The target is a Uma2 family endonuclease from Sphingomonas, possibly a single domain of it.

Target sequence: MASGSDYPLTLLSVEEFLAITFGDQKAELDRGEIRMMAGAKLRHNRVMLNIQVALSARLRGTGCTPYGSDQGIRTLDRTVRYPDVSVLCGHDGPEDDDIRLLEDPRVIFEILSAGTTRTDLRVKLPE

Starting binder: MRRLRRAILEILARMRNDASAELMRLMVEAFLAAAAATPPDDDEPIEVRIRIGDRRIELRPRYEQ

The two are predicted to dock like this:
Amino acid sequence: MASGSDYPLTLLSVEEFLAITFGDQKAELDRGEIRMMAGAKLRHNRVMLNIQVALSARLRGTGCTPYGSDQGIRTLDRTVRYPDVSVLCGHDGPEDDDIRLLEDPRVIFEILSAGTTRTDLRVKLPE
Amino acid sequence: MRRLRRAILEILARMRNDASAELMRLMVEAFLAAAAATPPDDDEPIEVRIRIGDRRIELRPRYEQ
């Protein structure tokens, strides 16, 4: 199959990705390629909310804030993620209210779906 | 609240160059509190991956009957 390699690349810039309207669906950008995402179940959403509540209480007044899954995070060239919960600092002023994509979150939480087996409390060192 | 806020600020100040064990501990405590606020379901245990910089852990809370 050579048709894909013989045509212009369909990889998207971040600006092109943000200009697309996906309706009620969510999508991420992975190095220029669109990844469609399924909606979360109520239990997944309940856990996300409870994490945000617990973080908000503990982070009040620190300049850091937990954000939900609608906050885009730009990580690599042509990559946009929407983590379940992200903690970012230094954006408490109204001057940042129109920002759609943030960078360098301090903490990311990702709720793992069913099918996982055991709690593994391990800290993975860099790399 | 002031004591907790101060502790968080001290942790954040200390991790300018990398994630610290204290920040990870605080994040784990927040997750455990959230898990306790969520009704248990043995068929769908709560599990989360927490990433701070290049460090990450996967947690599944224990439920107590």

All structures and binding changes here are computed predictions, not laboratory measurements.

The first variant combines p.Ile8Val, p.Met27Ala and p.Asp41Ser. Met27, in the binder's second helix, rests against target Leu55, Val107 and Phe109, while Ile8 grazes target Arg58 and Asp41 grazes target Arg43. With these substitutions, the complex is predicted to hold about as before, and the parent sequence stays. Ala27 reaches only Phe109, a loss possibly offset by Val8 meeting target Val123 and binder Leu26 meeting target Leu59.

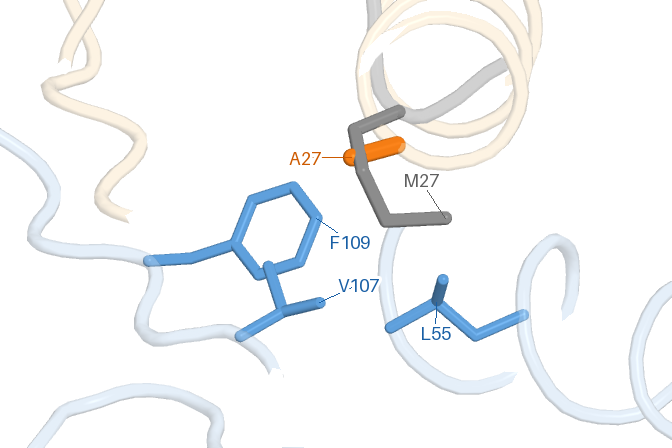
Binder p.Met27Ala, with the old side chain gray, the new one orange, and target Leu55, Val107 and Phe109 blue. The close-ups each come from a single predicted structure, whose polar contacts are dashed; a bond that most other predictions lack is treated as absent in the text.

Next, p.Asp41Ser is tested alone, at the loop position that brushes target Arg43. Judged against the parent sequence, it confers essentially no change in predicted binding and is not kept. The binder shifts, but serine makes the same glancing contact, suggesting that the negative charge is dispensable.

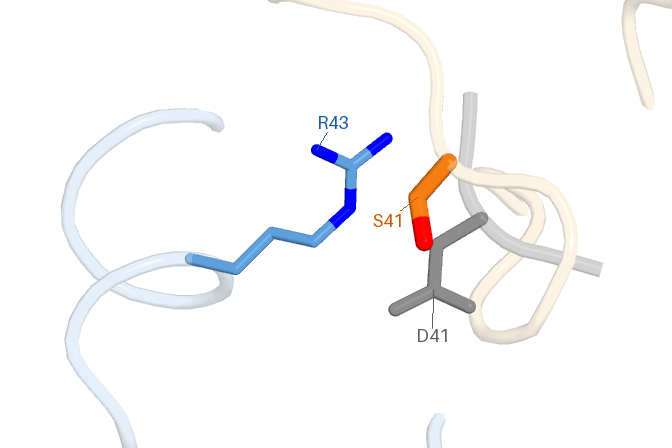
Binder p.Asp41Ser beside target Arg43.

In the same loop, p.Pro40Phe replaces a proline that also skims target Arg43. With the parent sequence as the baseline, it lowers predicted affinity and is dropped. Phe40 adds little contact, binder Pro39 loses its backbone hydrogen bond to Arg43, and binder Glu44 moves its salt bridge from target Lys41 to Arg43. Proline's rigidity probably helps shape this loop.

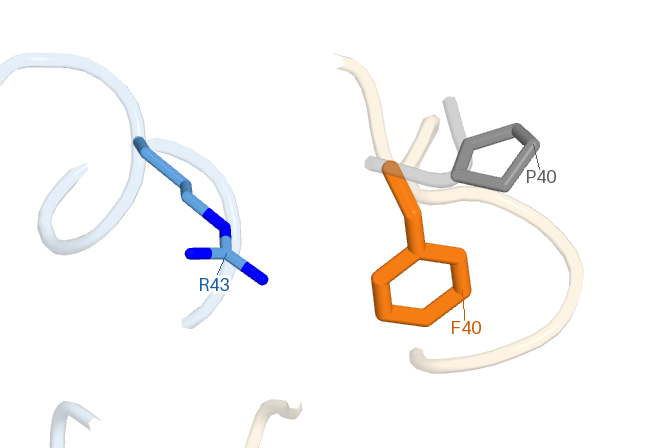
Binder p.Pro40Phe beside target Arg43.

On the binder's first strand, p.Glu47Gln alters a residue that lies against target Leu112 and shares a backbone hydrogen bond with it. The substitution seems favorable to modelled binding and enters the parent sequence. Gln47 keeps the same contacts, so they do not explain the gain; removing the charge may matter.

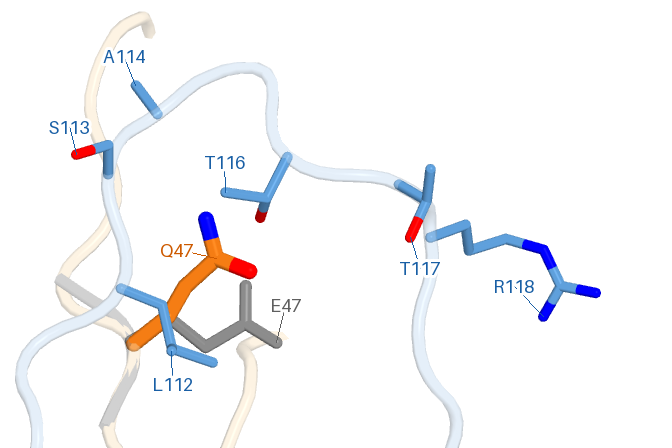
Binder p.Glu47Gln near target Leu112, Ser113, Thr117 and Arg118.

The next variant carries p.Ile11Val, p.Thr38Ala and p.Glu44Gly. Ile11, in the first helix, touches target Leu121 and Val123. In the loop, Thr38 hydrogen-bonds to target Asn50, and Glu44 forms a salt bridge with target Lys41 and a backbone hydrogen bond to target Arg43. The combination greatly hurts predicted binding and is discarded. No reliable bound arrangement emerges. Lost polar contacts and a floppier loop are plausible causes, but no single substitution can be blamed.

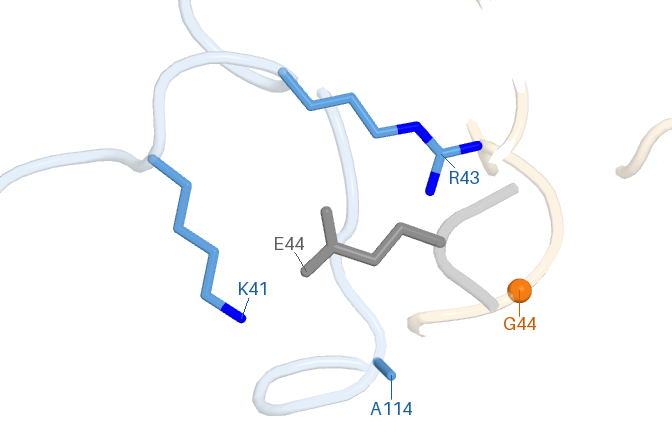
Binder p.Glu44Gly with target Lys41, Arg43 and Ala114.

Another variant joins p.Ala30Trp, p.Val48Met and p.Arg60Ser. Helical Ala30 sits against target Ala54 and Leu55, strand residue Val48 meets target Phe109, and loop residue Arg60 hydrogen-bonds to target Thr117 and Thr119. Owing to these substitutions, the predicted complex weakens sharply, and the parent sequence stands. The binder cannot be placed with confidence. Larger side chains at 30 and 48 may crowd the interface, though losing the arginine could also contribute.

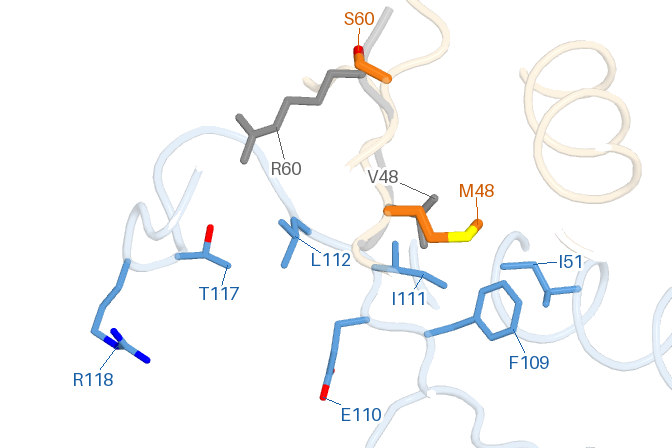
Binder p.Val48Met and p.Arg60Ser with target Ile51, Phe109, Thr117 and Arg118.

The substitutions p.Ser20Asp, p.Met27Ser and p.Ile52Val come together. In the second helix, Ser20 has no lasting target contact, and Met27 touches target Leu55, Val107 and Phe109; strand residue Ile52 also touches Val107. Judged against the parent sequence, the set confers improved predicted binding and is carried forward. Asp20 forms a salt bridge with target Arg106, Ser27 retains Phe109, Val52 retains Val107, and binder Phe31 now reaches target Ile51. The charge pair and the new hydrophobic contact may both help, but their effects are not separated.

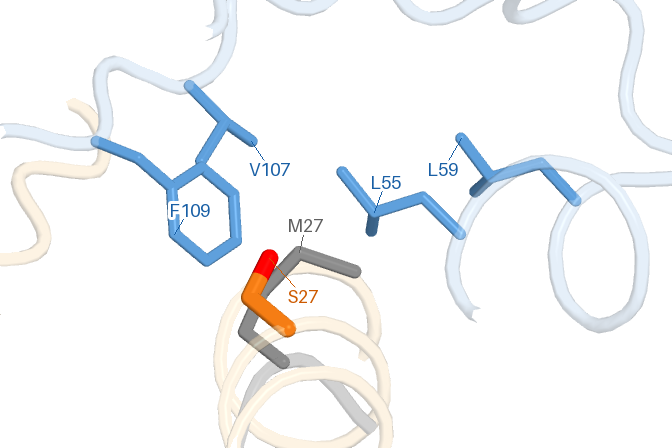
Binder p.Met27Ser with target Leu55, Leu59, Val107 and Phe109.

With p.Glu44Arg, the charge is reversed on a loop residue that currently forms salt bridges with target Lys41 and Arg43. Predicted affinity stays near baseline, and the substitution is not adopted. Arg44 gives up those bridges and the backbone hydrogen bond to Arg43, and sits near that residue's like charge. These interactions apparently contribute little overall.

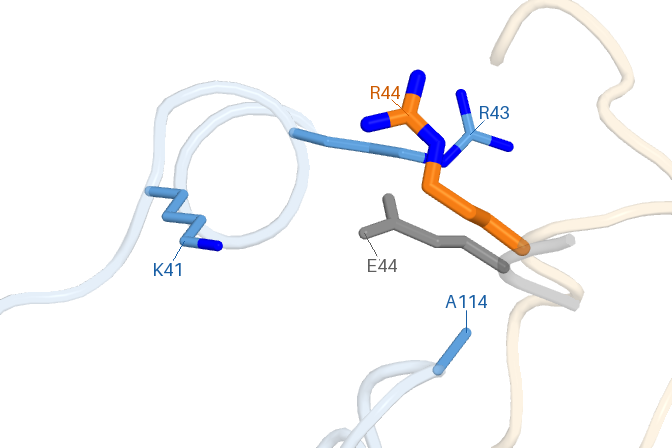
Binder p.Glu44Arg with target Lys41, Arg43 and Ala114.

Back on the first strand, p.Val48Trp replaces the valine facing target Phe109. It appears strongly unfavorable to modelled binding and is rejected. Trp48 touches target Val47, Met48, Ile51, Asp84, Phe109, Glu110 and Ile111, while binder Thr38 trades its hydrogen bond to target Asn50 for contact with Val47. The bulky ring probably pushes the interface out of alignment despite touching more of the target.

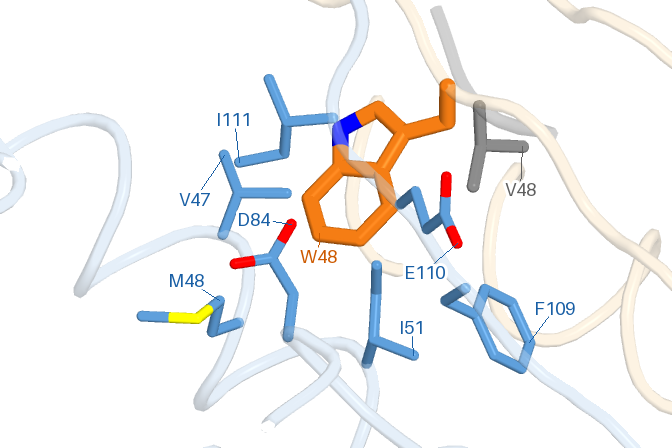
Binder p.Val48Trp among target Val47, Met48, Ile51, Asp84, Phe109 and Ile111.

The following variant has p.Asp20Leu, p.Ile46Gln and p.Glu64Gln. Asp20 pairs with target Arg106, loop residue Ile46 leans on target Val47, and Glu64 has no persistent target partner. Together they badly hurt predicted binding, and none is kept. Leu20 only brushes Arg106, Gln46 still meets Val47, Gln64 stays unengaged, and binder Val48 gains target Ile111. The lost salt bridge, a polar amide against a valine, or both could be responsible.

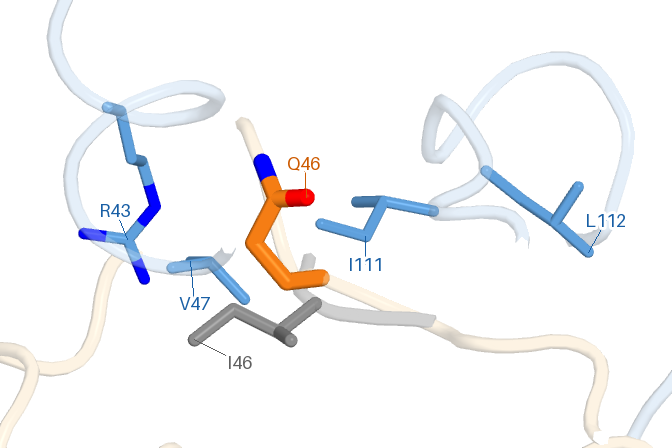
Binder p.Ile46Gln with target Arg43, Val47, Ile111 and Leu112.

At the strand position paired with target Leu112, p.Gln47Thr introduces a shorter, branched side chain. The predicted complex remains about as strong, so the parent sequence keeps glutamine. Thr47 preserves both the backbone hydrogen bond and the packing, suggesting that either uncharged polar residue can serve.

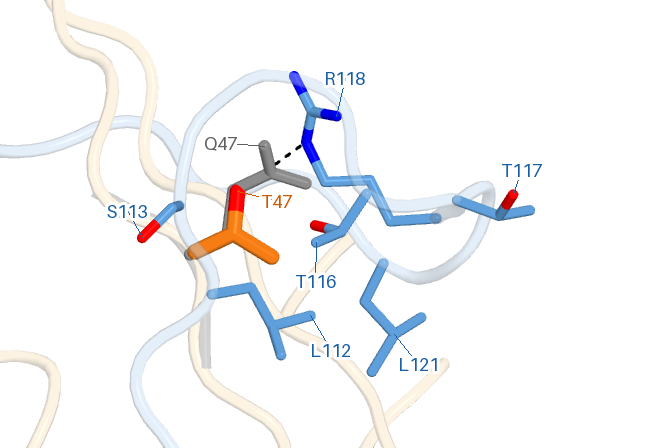
Binder p.Gln47Thr near target Leu112, Thr117, Arg118 and Leu121.

In the first helix, p.Leu12Val shortens a residue with no consistent target contact. Judged against the parent sequence, it confers improved predicted binding and is retained. Val12 does not engage the target either, so contacts offer no explanation; an effect on the binder's own packing is possible.

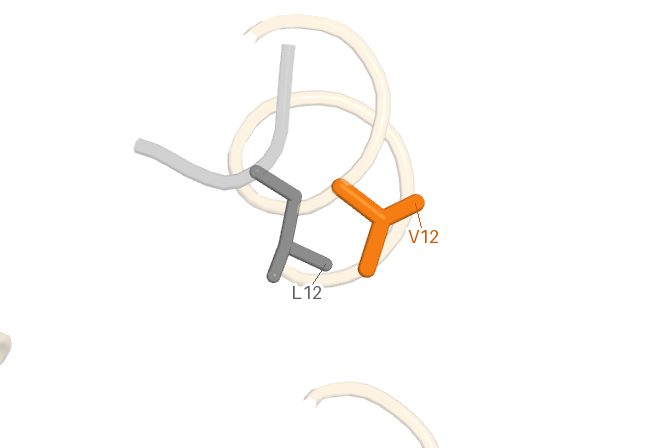
Binder p.Leu12Val, with no target residue close enough to be drawn.

The substitution p.Ile46Asp puts a charge where the loop's isoleucine rests on target Arg43 and Val47. Relative to the parent sequence, it lowers predicted affinity and is set aside. Asp46 forms a salt bridge with Arg43 but leaves Val47, the binder shifts, and its Glu44 exchanges target Lys41 and Arg43 for Ala114. The new charge pair seems not to repay the lost hydrophobic contact.

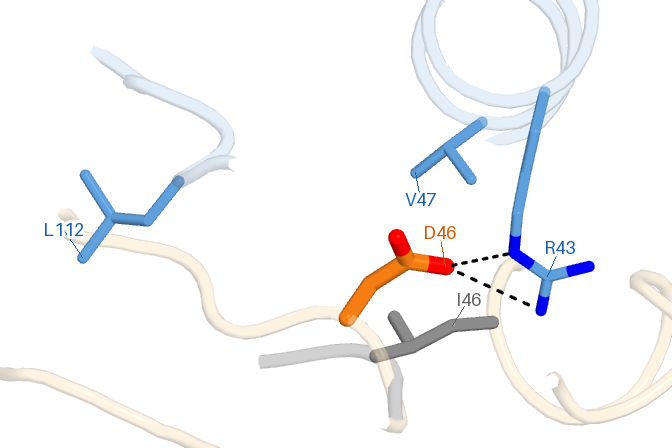
Binder p.Ile46Asp with target Arg43, Val47 and Leu112.

Nearby, p.Asp41Ala trims the aspartate that grazes target Arg43. Placed in the parent sequence, it is unfavorable to modelled binding and is not kept. Ala41 settles against Arg43 as the binder moves. Since serine was tolerated earlier, this loop position may prefer polarity without needing a charge.

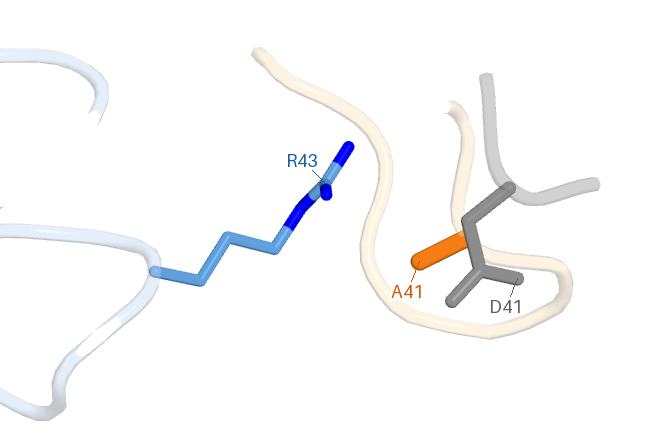
Binder p.Asp41Ala beside target Arg43.

In the second helix, p.Asp20Ala, p.Ser27Ala and p.Ala34Tyr are combined. Asp20 bridges to target Arg106, Ser27 touches target Phe109, and Ala34 nestles against target Asn50 and Ile51. The variant severely hurts predicted binding and is discarded. It yields no dependable bound structure. Tyrosine may be too large for the site, and alanine cannot form the salt bridge, but neither effect is isolated.

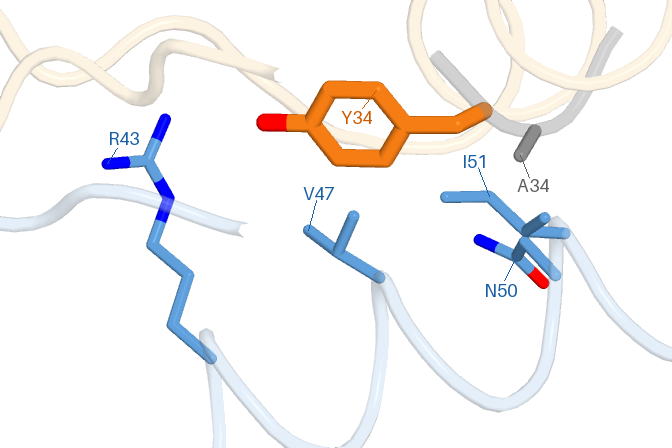
Binder p.Ala34Tyr with target Arg43, Val47, Asn50 and Ile51.

With p.Asp41Trp, an aromatic side chain replaces the loop aspartate at the edge of target Arg43. Owing to this substitution, the predicted complex weakens, and the parent sequence is unchanged. Trp41 lies against Arg43, but binder Pro39 loses its hydrogen bond to that arginine and binder Glu44 stops packing against it. Binder Arg62 also approaches the like charge of target Lys124. As with alanine, a nonpolar residue may disturb how the loop sits.

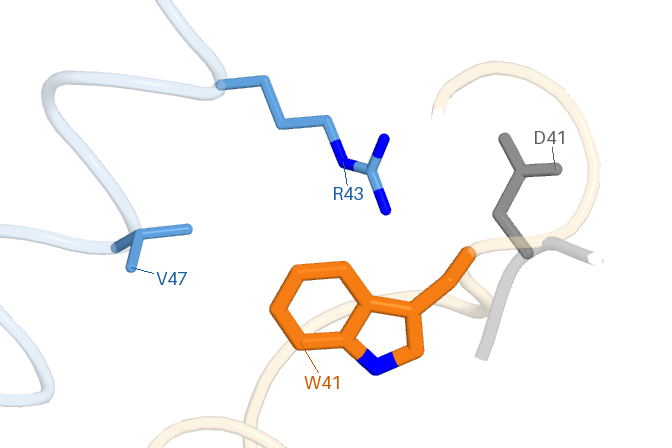
Binder p.Asp41Trp with target Arg43 and Val47.

The best design carries p.Leu12Val, p.Ser20Asp, p.Met27Ser, p.Glu47Gln and p.Ile52Val. It is predicted to bind far better than the starting binder, with a confidently modelled interface.

Final binder: MRRLRRAILEIVARMRNDADAELMRLSVEAFLAAAAATPPDDDEPIQVRIRVGDRRIELRPRYEQ

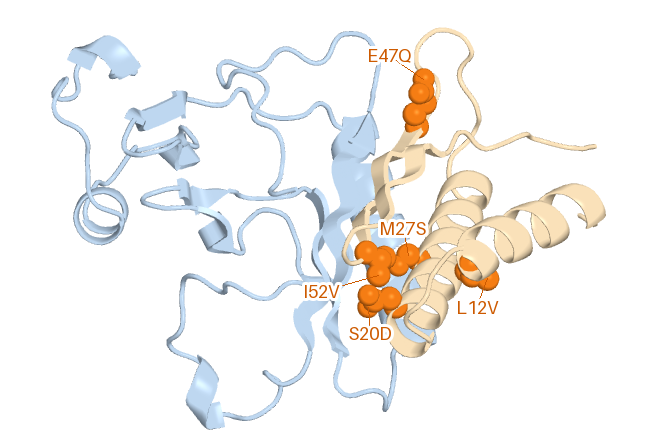
The whole final complex, with the target pale blue, the binder pale orange, and side chains that differ from the start as orange spheres.

The predictions favor a binder strand that pairs with the target's, using backbone hydrogen bonds from Gln47, Arg49 and Arg51 to target Leu112, Glu110 and Ile108. Arg49 adds a salt bridge to Glu110, and binder position 47 does best with an uncharged polar residue. Modest hydrophobic side chains at 48, 50 and 52 cover target Phe109 and Val107, whereas tryptophan at 48 is strongly disfavored.

On the second helix, the favored design sets Asp20 opposite target Arg106, Leu23 on target Val107, a small Ser27 on target Phe109 and Phe31 on target Ile51. Alanines at 30 and 34 fit against the target's helix. Bulk at those alanines and loss of Asp20 look risky, although each was tested only in combination. Away from the interface, valine is preferred to leucine at 12.

In the loop around target Arg43, the predictions favor keeping binder Pro40, a small polar residue at 41, and a hydrophobic residue at 46 against target Val47, while the charge at 44 matters little. They disfavor phenylalanine at 40, nonpolar residues at 41 and aspartate at 46, even where these add a contact.